The target was a gammaproteobacterial thiamine-phosphate synthase: MRQGLYAITDSTLTPDSTLLDQVEQALRGGAMIVQYRDKSDQADKRLRQATELAQLCRRYQRPLLINDDVQLALDSGADGVHLGQTDGSLEQARQRLGNDAIIGITCHDSLELAQQAQQGGADYVAFGAFFSSATKPDARPAPMSLLTEAKQQLSVPVVAIGGINRDNAGQLIEQGADMIAVIGDLFGHPDVQASAQVLSACFASE

The starting design was a 72-residue minibinder: SKLKKELQKELKKGWKAYREARADNADSYLEAHKNASEEDKELVDEIQEVYVEAFDEIKEELRKIRKEINKL

Here is the predicted structure of the unmutated complex.
């Protein structure tokens, strides 16, 4: 429904000492959704960070989603989760989180997976990666035409993920992405609020 | 039942309205904070806390209503 910047945290780019300030700056710059993403096994840190972020995002009245971890979403008071294809079933996540939670599903480059996710009650679907990155240089990008096809066949919002920056976001938005999910081009700069404003302004086209 | 299904549909409308009102409050808060002097920003944040508490109460009531509907 609302288009805009989807901010994703990263334990290297948003370390514990600056995480809350960086996310607050992203929110002030126009981030419409925040995803907490920390792949560590440090359960106490993850719970504290997610709980603090839930309180911050609540003040700004923007959703906080937890990456992969339904129990953490329950324990932190987050608004929902984002799940990949190996992160447990959408049905079980919905059962645990309830009908008011936001559940998003990674669908890679597969319209069939996105149709299944929508049928299963996902609140949004995500496609990617659209652009290559240094961490996965051999990955094949999803075609941008996938976004146009998805907007024709799906009724849920569509999020674009993977290698997105201020220079390439416009292409994805033009093809139908409702949101752009960004890590590095948002949090990899010292002025996070300015980066969020630039990325959010990509949606100011006609 | 047919009644349960109809009530679930109305609850879904209530959740939609709640999320839209939260989004409107978010926009108003950002605009007020951007335009405020440094002293007035403290007042803007205090007013926002009142709104956040009100939205938390609405969320809790929607959750209670969902529980009652699920018992049908």
């Amino acid at each position: 429904m609302r288009q805009g910047l989807y901010a994703i945290t990263d334990s290297t780019l948003t370390p514990d000492s600056t995480l809350l300030d960086q996310v607050e700056q992203a929110l002030r710059g126009g981030a419409m959704i925040v995803q907490y993403r920390d792949k560590s096994d440090q359960a106490d840190k993850r719970l504290r960070q997610a709980t603090e972020l839930a309180q911050l995002c609540r003040r700004y009245q923007r959703p906080l989603l937890i990456n992969d971890d339904v129990q953490l979403a329950l324990d932190s008071g987050a608004d929902g989760v984002h799940l990949g294809q190996t992160d447990g079933s959408l049905e079980q996540a919905r059962q645990r989180l309830g009908n008011d939670a936001i559940i998003g599903i990674t669908c890679h480059d597969s319209l069939e997976l996105a149709q299944q996710a929508q049928q299963g009650g996902a609140d949004y679907v995500a496609f990617g990666a659209f652009f290559s990155s240094a961490t996965k240089p051999d990955a094949r990008p999803a075609p941008m035409s996938l976004l146009t096809e998805a907007k024709q066949q799906l009724s849920v919002p569509v999020v674009a993920i993977g290698g997105i920056n201020r220079d390439n976001a416009g292409q994805l938005i033009e093809q139908g992405a409702d949101m752009i999910a960004v890590i590095g081009d948002l949090f990899g700069h010292p002025d996070v609020q300015a980066s969020a404003q630039v990325l959010s302004a990509c949606f100011a086209s006609e | 039942s047919k009644l349960k299904k109809e009530l679930q549909k109305e609850l879904k409308k209530g959740w939609k309205a709640y999320r839209e009102a939260r989004a409107d409050n978010a926009d108003s808060y950002l605009e007020a904070h951007k335009n405020a002097s440094e002293e007035d920003k403290e007042l803007v944040d205090e007013i926002q806390e009142v709104y956040v508490e009100a939205f938390d109460e609405i969320k809790e009531e929607l959750r209670k209503i969902r529980k009652e509907i699920n018992k049908l």

The target site was rich in arginine, with Arg28, Arg58, Arg59 and Tyr60 on helices and Arg2, Gln61, Arg62 and Asp100 in loops. The binder met it with two helices, the first supplying most of the contacts. All structures and outcomes here were predicted by a model, not measured experimentally. Each trial edited the best design so far, called the working design.

## Trial 1: position 15

The edit p.Trp15Phe shrank a binder ring that rested against target Asp100. Predicted binding was about the same, and Trp15 stayed. Phenylalanine only grazed Asp100, and binder Arg22 lost its salt bridge to target Asp79, suggesting that neither contact contributed much.

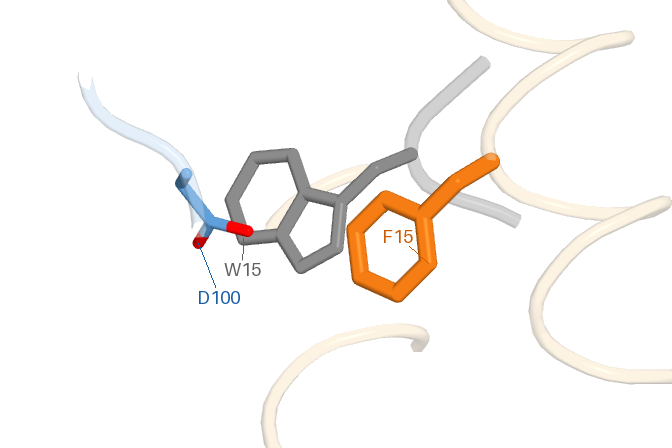
The p.Trp15Phe edit beside target Asp100, with the old side chain gray, the new one orange and target residues blue. In every panel, a dashed line is a polar contact in that particular model; some don't hold up in repeat predictions, and the text doesn't count them.

## Trial 2: position 30

Binder Leu30 lay against target Tyr60, and p.Leu30Ile moved its branch point closer to the backbone. The result was a comparable predicted binder and was not kept. Ile30 reached target Arg28 as well as Tyr60. Binder Tyr29 gained a hydrogen bond to target Arg59 while binder Arg22 lost its salt bridge, perhaps an even trade.

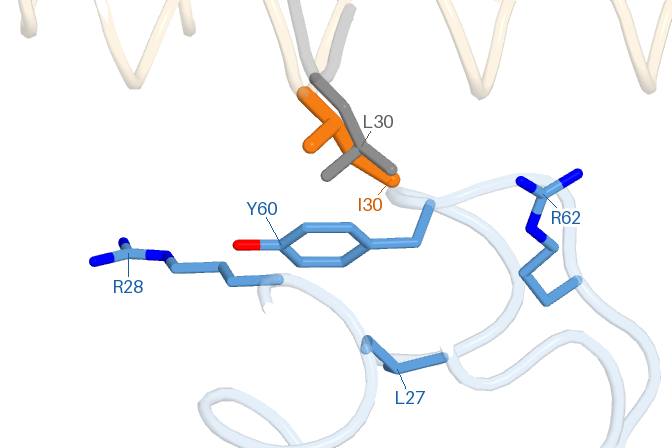
The p.Leu30Ile edit among target Leu27, Arg28, Tyr60 and Arg62.

## Trial 3: positions 20, 25, 52 and 55

Next came p.Glu20Lys/p.Asn25Glu/p.Val52Ala/p.Phe55Val. Asn25 had hydrogen-bonded to target Gln61, Val52 had leaned on target Arg58 and Arg59, and the other two made only glancing contact. Predicted binding was far weaker, and the edits were dropped. No reliable pose emerged, so lost packing and disturbed hydrogen bonding are only possible explanations.

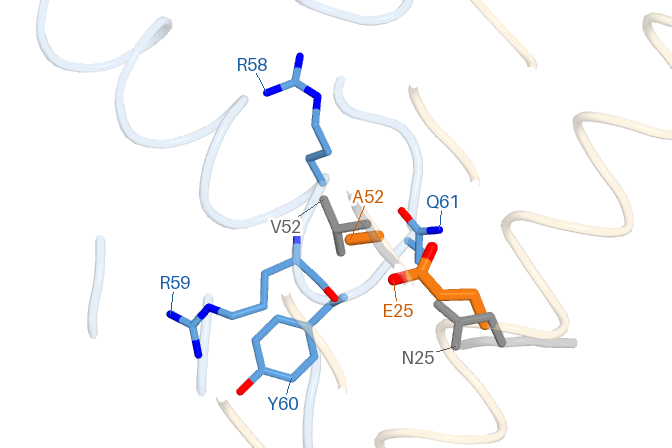
The p.Asn25Glu/p.Val52Ala edits overlaid on the earlier pose, with target Arg58, Arg59, Tyr60 and Gln61.

## Trial 4: positions 23 and 25

The pair p.Ala23Val/p.Asn25Asp altered residues touching target Arg2 and Gln61, respectively. It gave a much poorer predicted binder and was discarded. The model could not place it confidently. Aspartate lacks asparagine's hydrogen-bond donor and valine suits helices less than alanine, so either could have hurt.

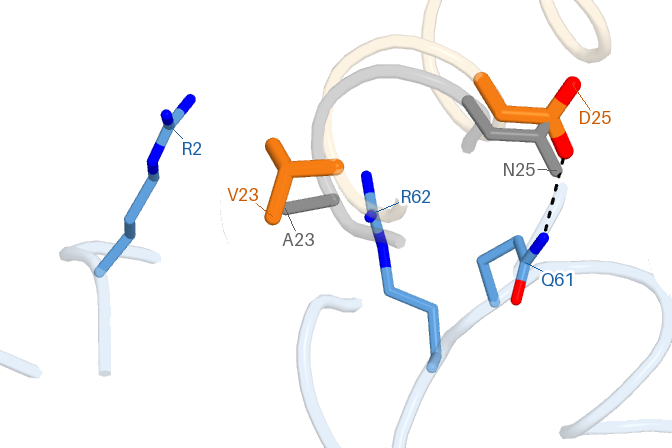
The p.Ala23Val/p.Asn25Asp edits near target Arg2, Gln61 and Arg62.

## Trial 5: position 25

On its own, p.Asn25Ser shortened a side chain that both pressed against and hydrogen-bonded to target Gln61. Predicted binding was stronger, and this became the working design. Serine kept the hydrogen bond without the packing, suggesting that a smaller polar group fitted more comfortably.

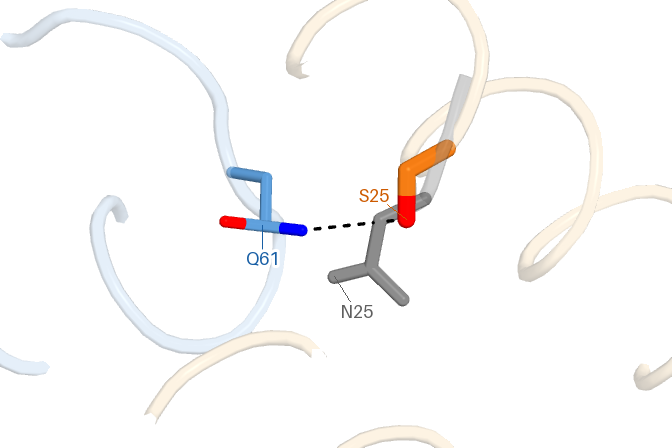
The p.Asn25Ser edit next to target Gln61.

## Trial 6: positions 22 and 26

Before p.Arg22Lys/p.Ala26Val, Arg22 touched target Gln61 and paired with target Asp79, while Ala26 sat against target Gln61 and Arg62. The variant was a far poorer predicted binder and was set aside. It had no dependable pose. Valine may have crowded the target loop, but its effect was not isolated.

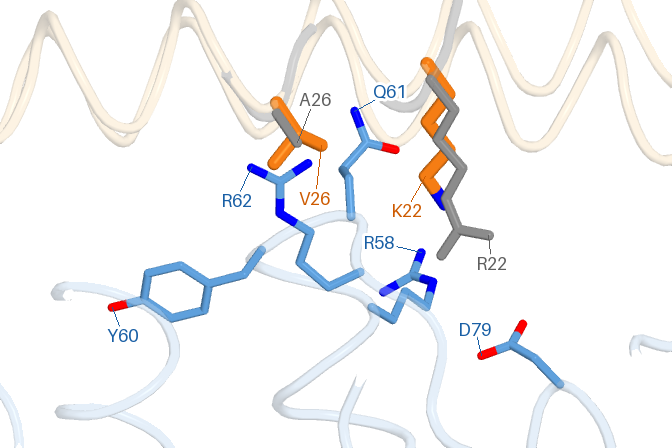
The p.Arg22Lys/p.Ala26Val edits overlaid on the earlier pose, with target Gln61, Arg62 and Asp79.

## Trial 7: positions 17, 23, 24 and 33

This trial combined p.Ala17Glu/p.Ala23Glu/p.Asp24Glu/p.His33Tyr. Ala17 had no lasting contact, Ala23 touched target Arg2, Asp24 formed a salt bridge with it, and His33 brushed target Arg28. Predicted binding hardly changed, so the working design stood. Glu23 bridged target Arg2 and Arg62, and Tyr33 packed and hydrogen-bonded with target Arg28. Glu24 lost its partner, possibly offsetting those gains.

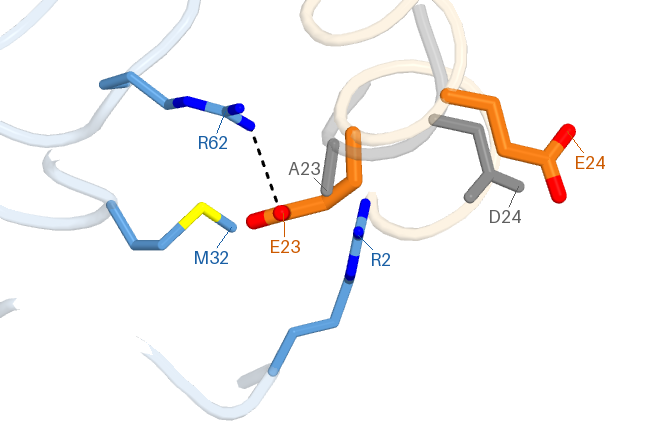
The p.Ala23Glu/p.Asp24Glu edits with target Arg2, Met32 and Arg62.

## Trial 8: positions 33 and 56

With p.His33Trp/p.Asp56Glu, two side chains grew: one that skimmed target Arg28 and one salt-bridged to target Arg58. This was a better predicted binder, and both edits were carried forward. Trp33 lay against Arg28, while Glu56 kept the bridge and added packing. Binder Arg19 and Gln48 also gained hydrogen bonds, to the target's Asp100 backbone and Gln61 respectively. Covering more arginine surface probably helped, though neither edit can take sole credit.

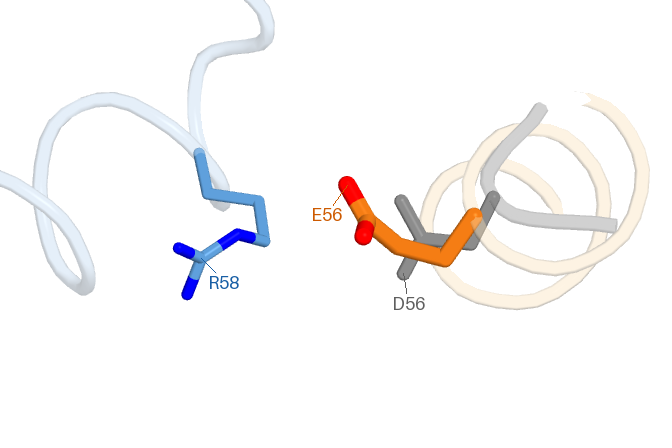
The p.Asp56Glu edit beside target Arg58.

## Trial 9: position 30 again

The edit p.Leu30Ile returned, with leucine still resting on target Tyr60. This time predicted binding was much weaker, and leucine stayed. Ile30 made only faint contact with target Leu27, Arg28, Tyr60 and Arg62, and binder Arg22 lost its salt bridge. Since the same edit was neutral in trial 2, its fit apparently depended on the changes adopted in between.

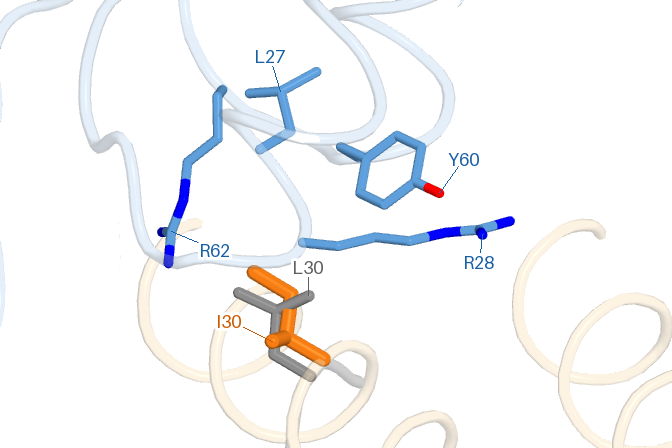
The p.Leu30Ile edit facing target Leu27, Arg28, Tyr60 and Arg62.

## Trial 10: positions 23, 26, 30 and 34

The set p.Ala23Asp/p.Ala26Ser/p.Leu30Ile/p.Lys34Ala ran along the first helix. Ala23 had touched target Arg2, Ala26 target Gln61 and Arg62, and Leu30 target Tyr60, while Lys34 had no regular partner. Predicted binding was stronger, and all four entered the working design.

Asp23 contacted target Arg2 and Met32 and bridged to target Arg62. Ser26 hydrogen-bonded to the target's Tyr60 backbone and Arg62, and Ile30 settled against target Arg28 and Tyr60. Binder Glu49 gained a salt bridge to target Arg58, although binder Arg19, Glu20 and Arg22 lost polar contacts. The new bonds may have seated the helix in a way that suited isoleucine.

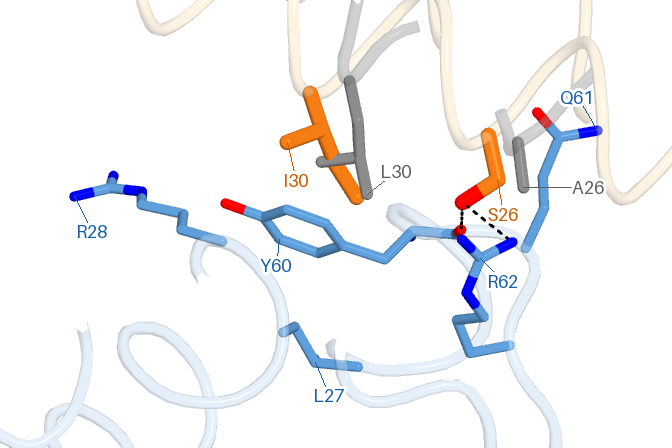
The p.Ala26Ser/p.Leu30Ile edits with target Arg28, Tyr60, Gln61 and Arg62.

## Trial 11: positions 22, 52, 56 and 59

Before p.Arg22Trp/p.Val52Leu/p.Glu56Gln/p.Lys59Tyr, Arg22 touched target Gln61, and Val52 met target Arg58, Arg59 and Gln61. Glu56 paired with target Arg58, and Lys59 grazed target Asp100. A far poorer predicted binder resulted, and nothing was kept. The pose changed, with Trp22 and Leu52 reaching target Tyr60 and Gln56 hydrogen-bonding to target Arg58. Added bulk and the lost salt bridge may have displaced the binder.

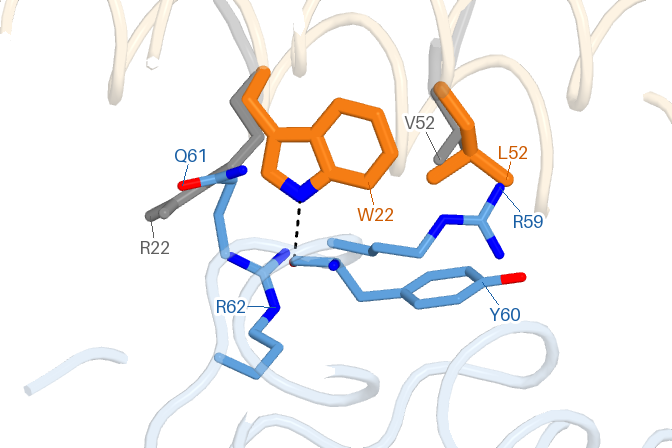
The p.Arg22Trp/p.Val52Leu edits near target Arg59, Tyr60, Gln61 and Arg62, with the old binder overlaid on the new pose.

## Trial 12: positions 15, 23, 29 and 55

The edits p.Trp15Lys/p.Asp23Met/p.Tyr29Val/p.Phe55Leu replaced, in order, partners of target Asp100, Arg62, Tyr60 and, marginally, Gln61. Predicted binding became far weaker, so they were rejected. Leu55 touched Gln61, but the other three held no stable contact, and binder Asp24, Ser25 and Ile30 lost interactions too. Much of the first helix seemed to have loosened.

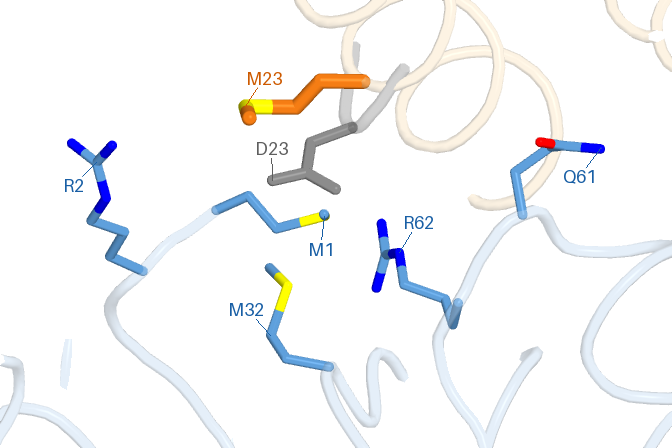
The p.Asp23Met edit near target Arg2, Met32 and Arg62.

## Trial 13: positions 23, 25, 26 and 33

Four starting residues returned with p.Asp23Ala/p.Ser25Asn/p.Ser26Ala/p.Trp33His, replacing side chains that engaged target Arg2, Arg28, Met32 and Tyr60 through Arg62. This was a much poorer predicted binder and was not adopted. Asn25 and His33 made hydrogen bonds, but the alanines could not supply the polar links to target Tyr60 and Arg62. That loss, along with fewer contacts from the second helix, plausibly contributed.

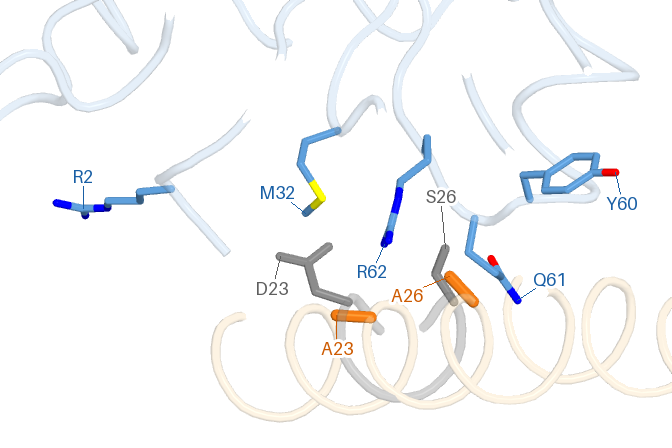
The p.Asp23Ala/p.Ser26Ala edits with target Arg2, Met32, Tyr60, Gln61 and Arg62.

## Trial 14: positions 22, 49, 52 and 55

In p.Arg22Leu/p.Glu49Asp/p.Val52Tyr/p.Phe55Tyr, the outgoing residues together covered target Arg58, Arg59 and Gln61. Predicted binding was far weaker, leaving the working design unchanged. Without a trustworthy pose, contacts could not explain why, though tyrosine may have been too large for position 52.

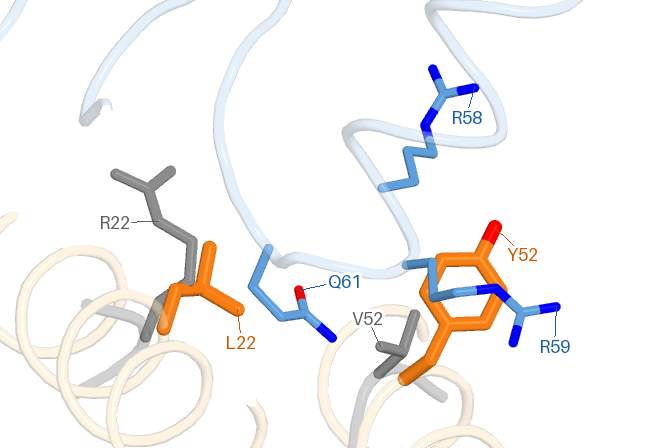
The p.Arg22Leu/p.Val52Tyr edits by target Arg58, Arg59 and Gln61.

## Trial 15: position 29

The edit p.Tyr29Gln removed a ring that lay across target Arg59 and Tyr60 and hydrogen-bonded to Arg59. That alone made a far poorer predicted binder, so tyrosine stayed. Glutamine found no lasting partner, and binder Glu49 lost its bridge to target Arg58, suggesting that the tyrosine was an anchor.

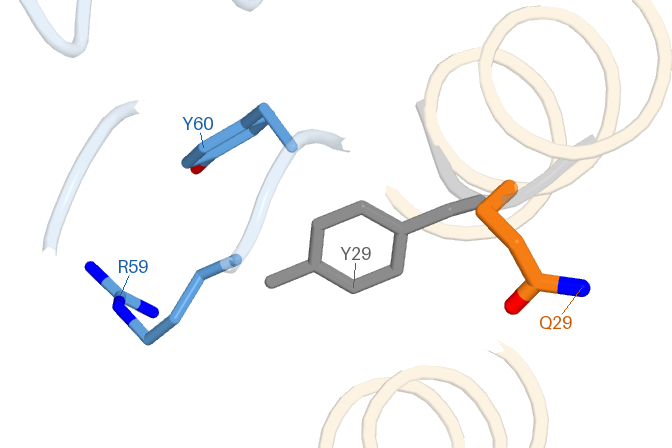
The p.Tyr29Gln edit opposite target Arg59 and Tyr60.

## What the predictions favored

The best design came from trial 10 and was a far better predicted binder than the start: SKLKKELQKELKKGWKAYREARDDSSDSYIEAWANASEEDKELVDEIQEVYVEAFEEIKEELRKIRKEINKL

It carried p.Ala23Asp/p.Asn25Ser/p.Ala26Ser/p.Leu30Ile/p.His33Trp/p.Lys34Ala/p.Asp56Glu, and its interface was modelled with confidence.

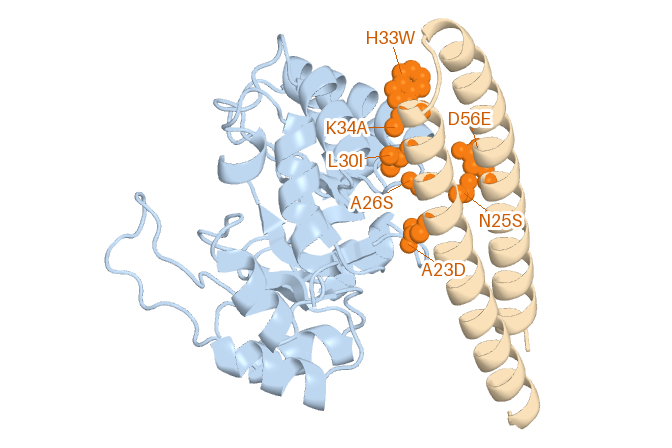
The final complex, with the target pale blue, the binder pale orange and side chains differing from the start as orange spheres.

The predictions favored acidic binder residues facing the target's arginines: Asp23, Asp24 and Asp27 toward Arg2 and Arg62, and Glu49 and Glu56 toward Arg58. Small hydrogen-bonding serines at binder positions 25 and 26 suited target Tyr60 through Arg62. Binder Tyr29, Ile30, Trp33 and Val52 supplied aromatic and aliphatic packing, while binder Arg63 and Arg66, never varied, paired with target Asp100.

Single edits supported binder Ser25 and Tyr29 most directly, whereas Ile30 depended on context. The predictions argued against removing the tyrosine at binder position 29. Less certainly, because those edits came in groups, they also disfavored an acid at 25, valine at 26, and replacing Arg22, Val52 or Phe55.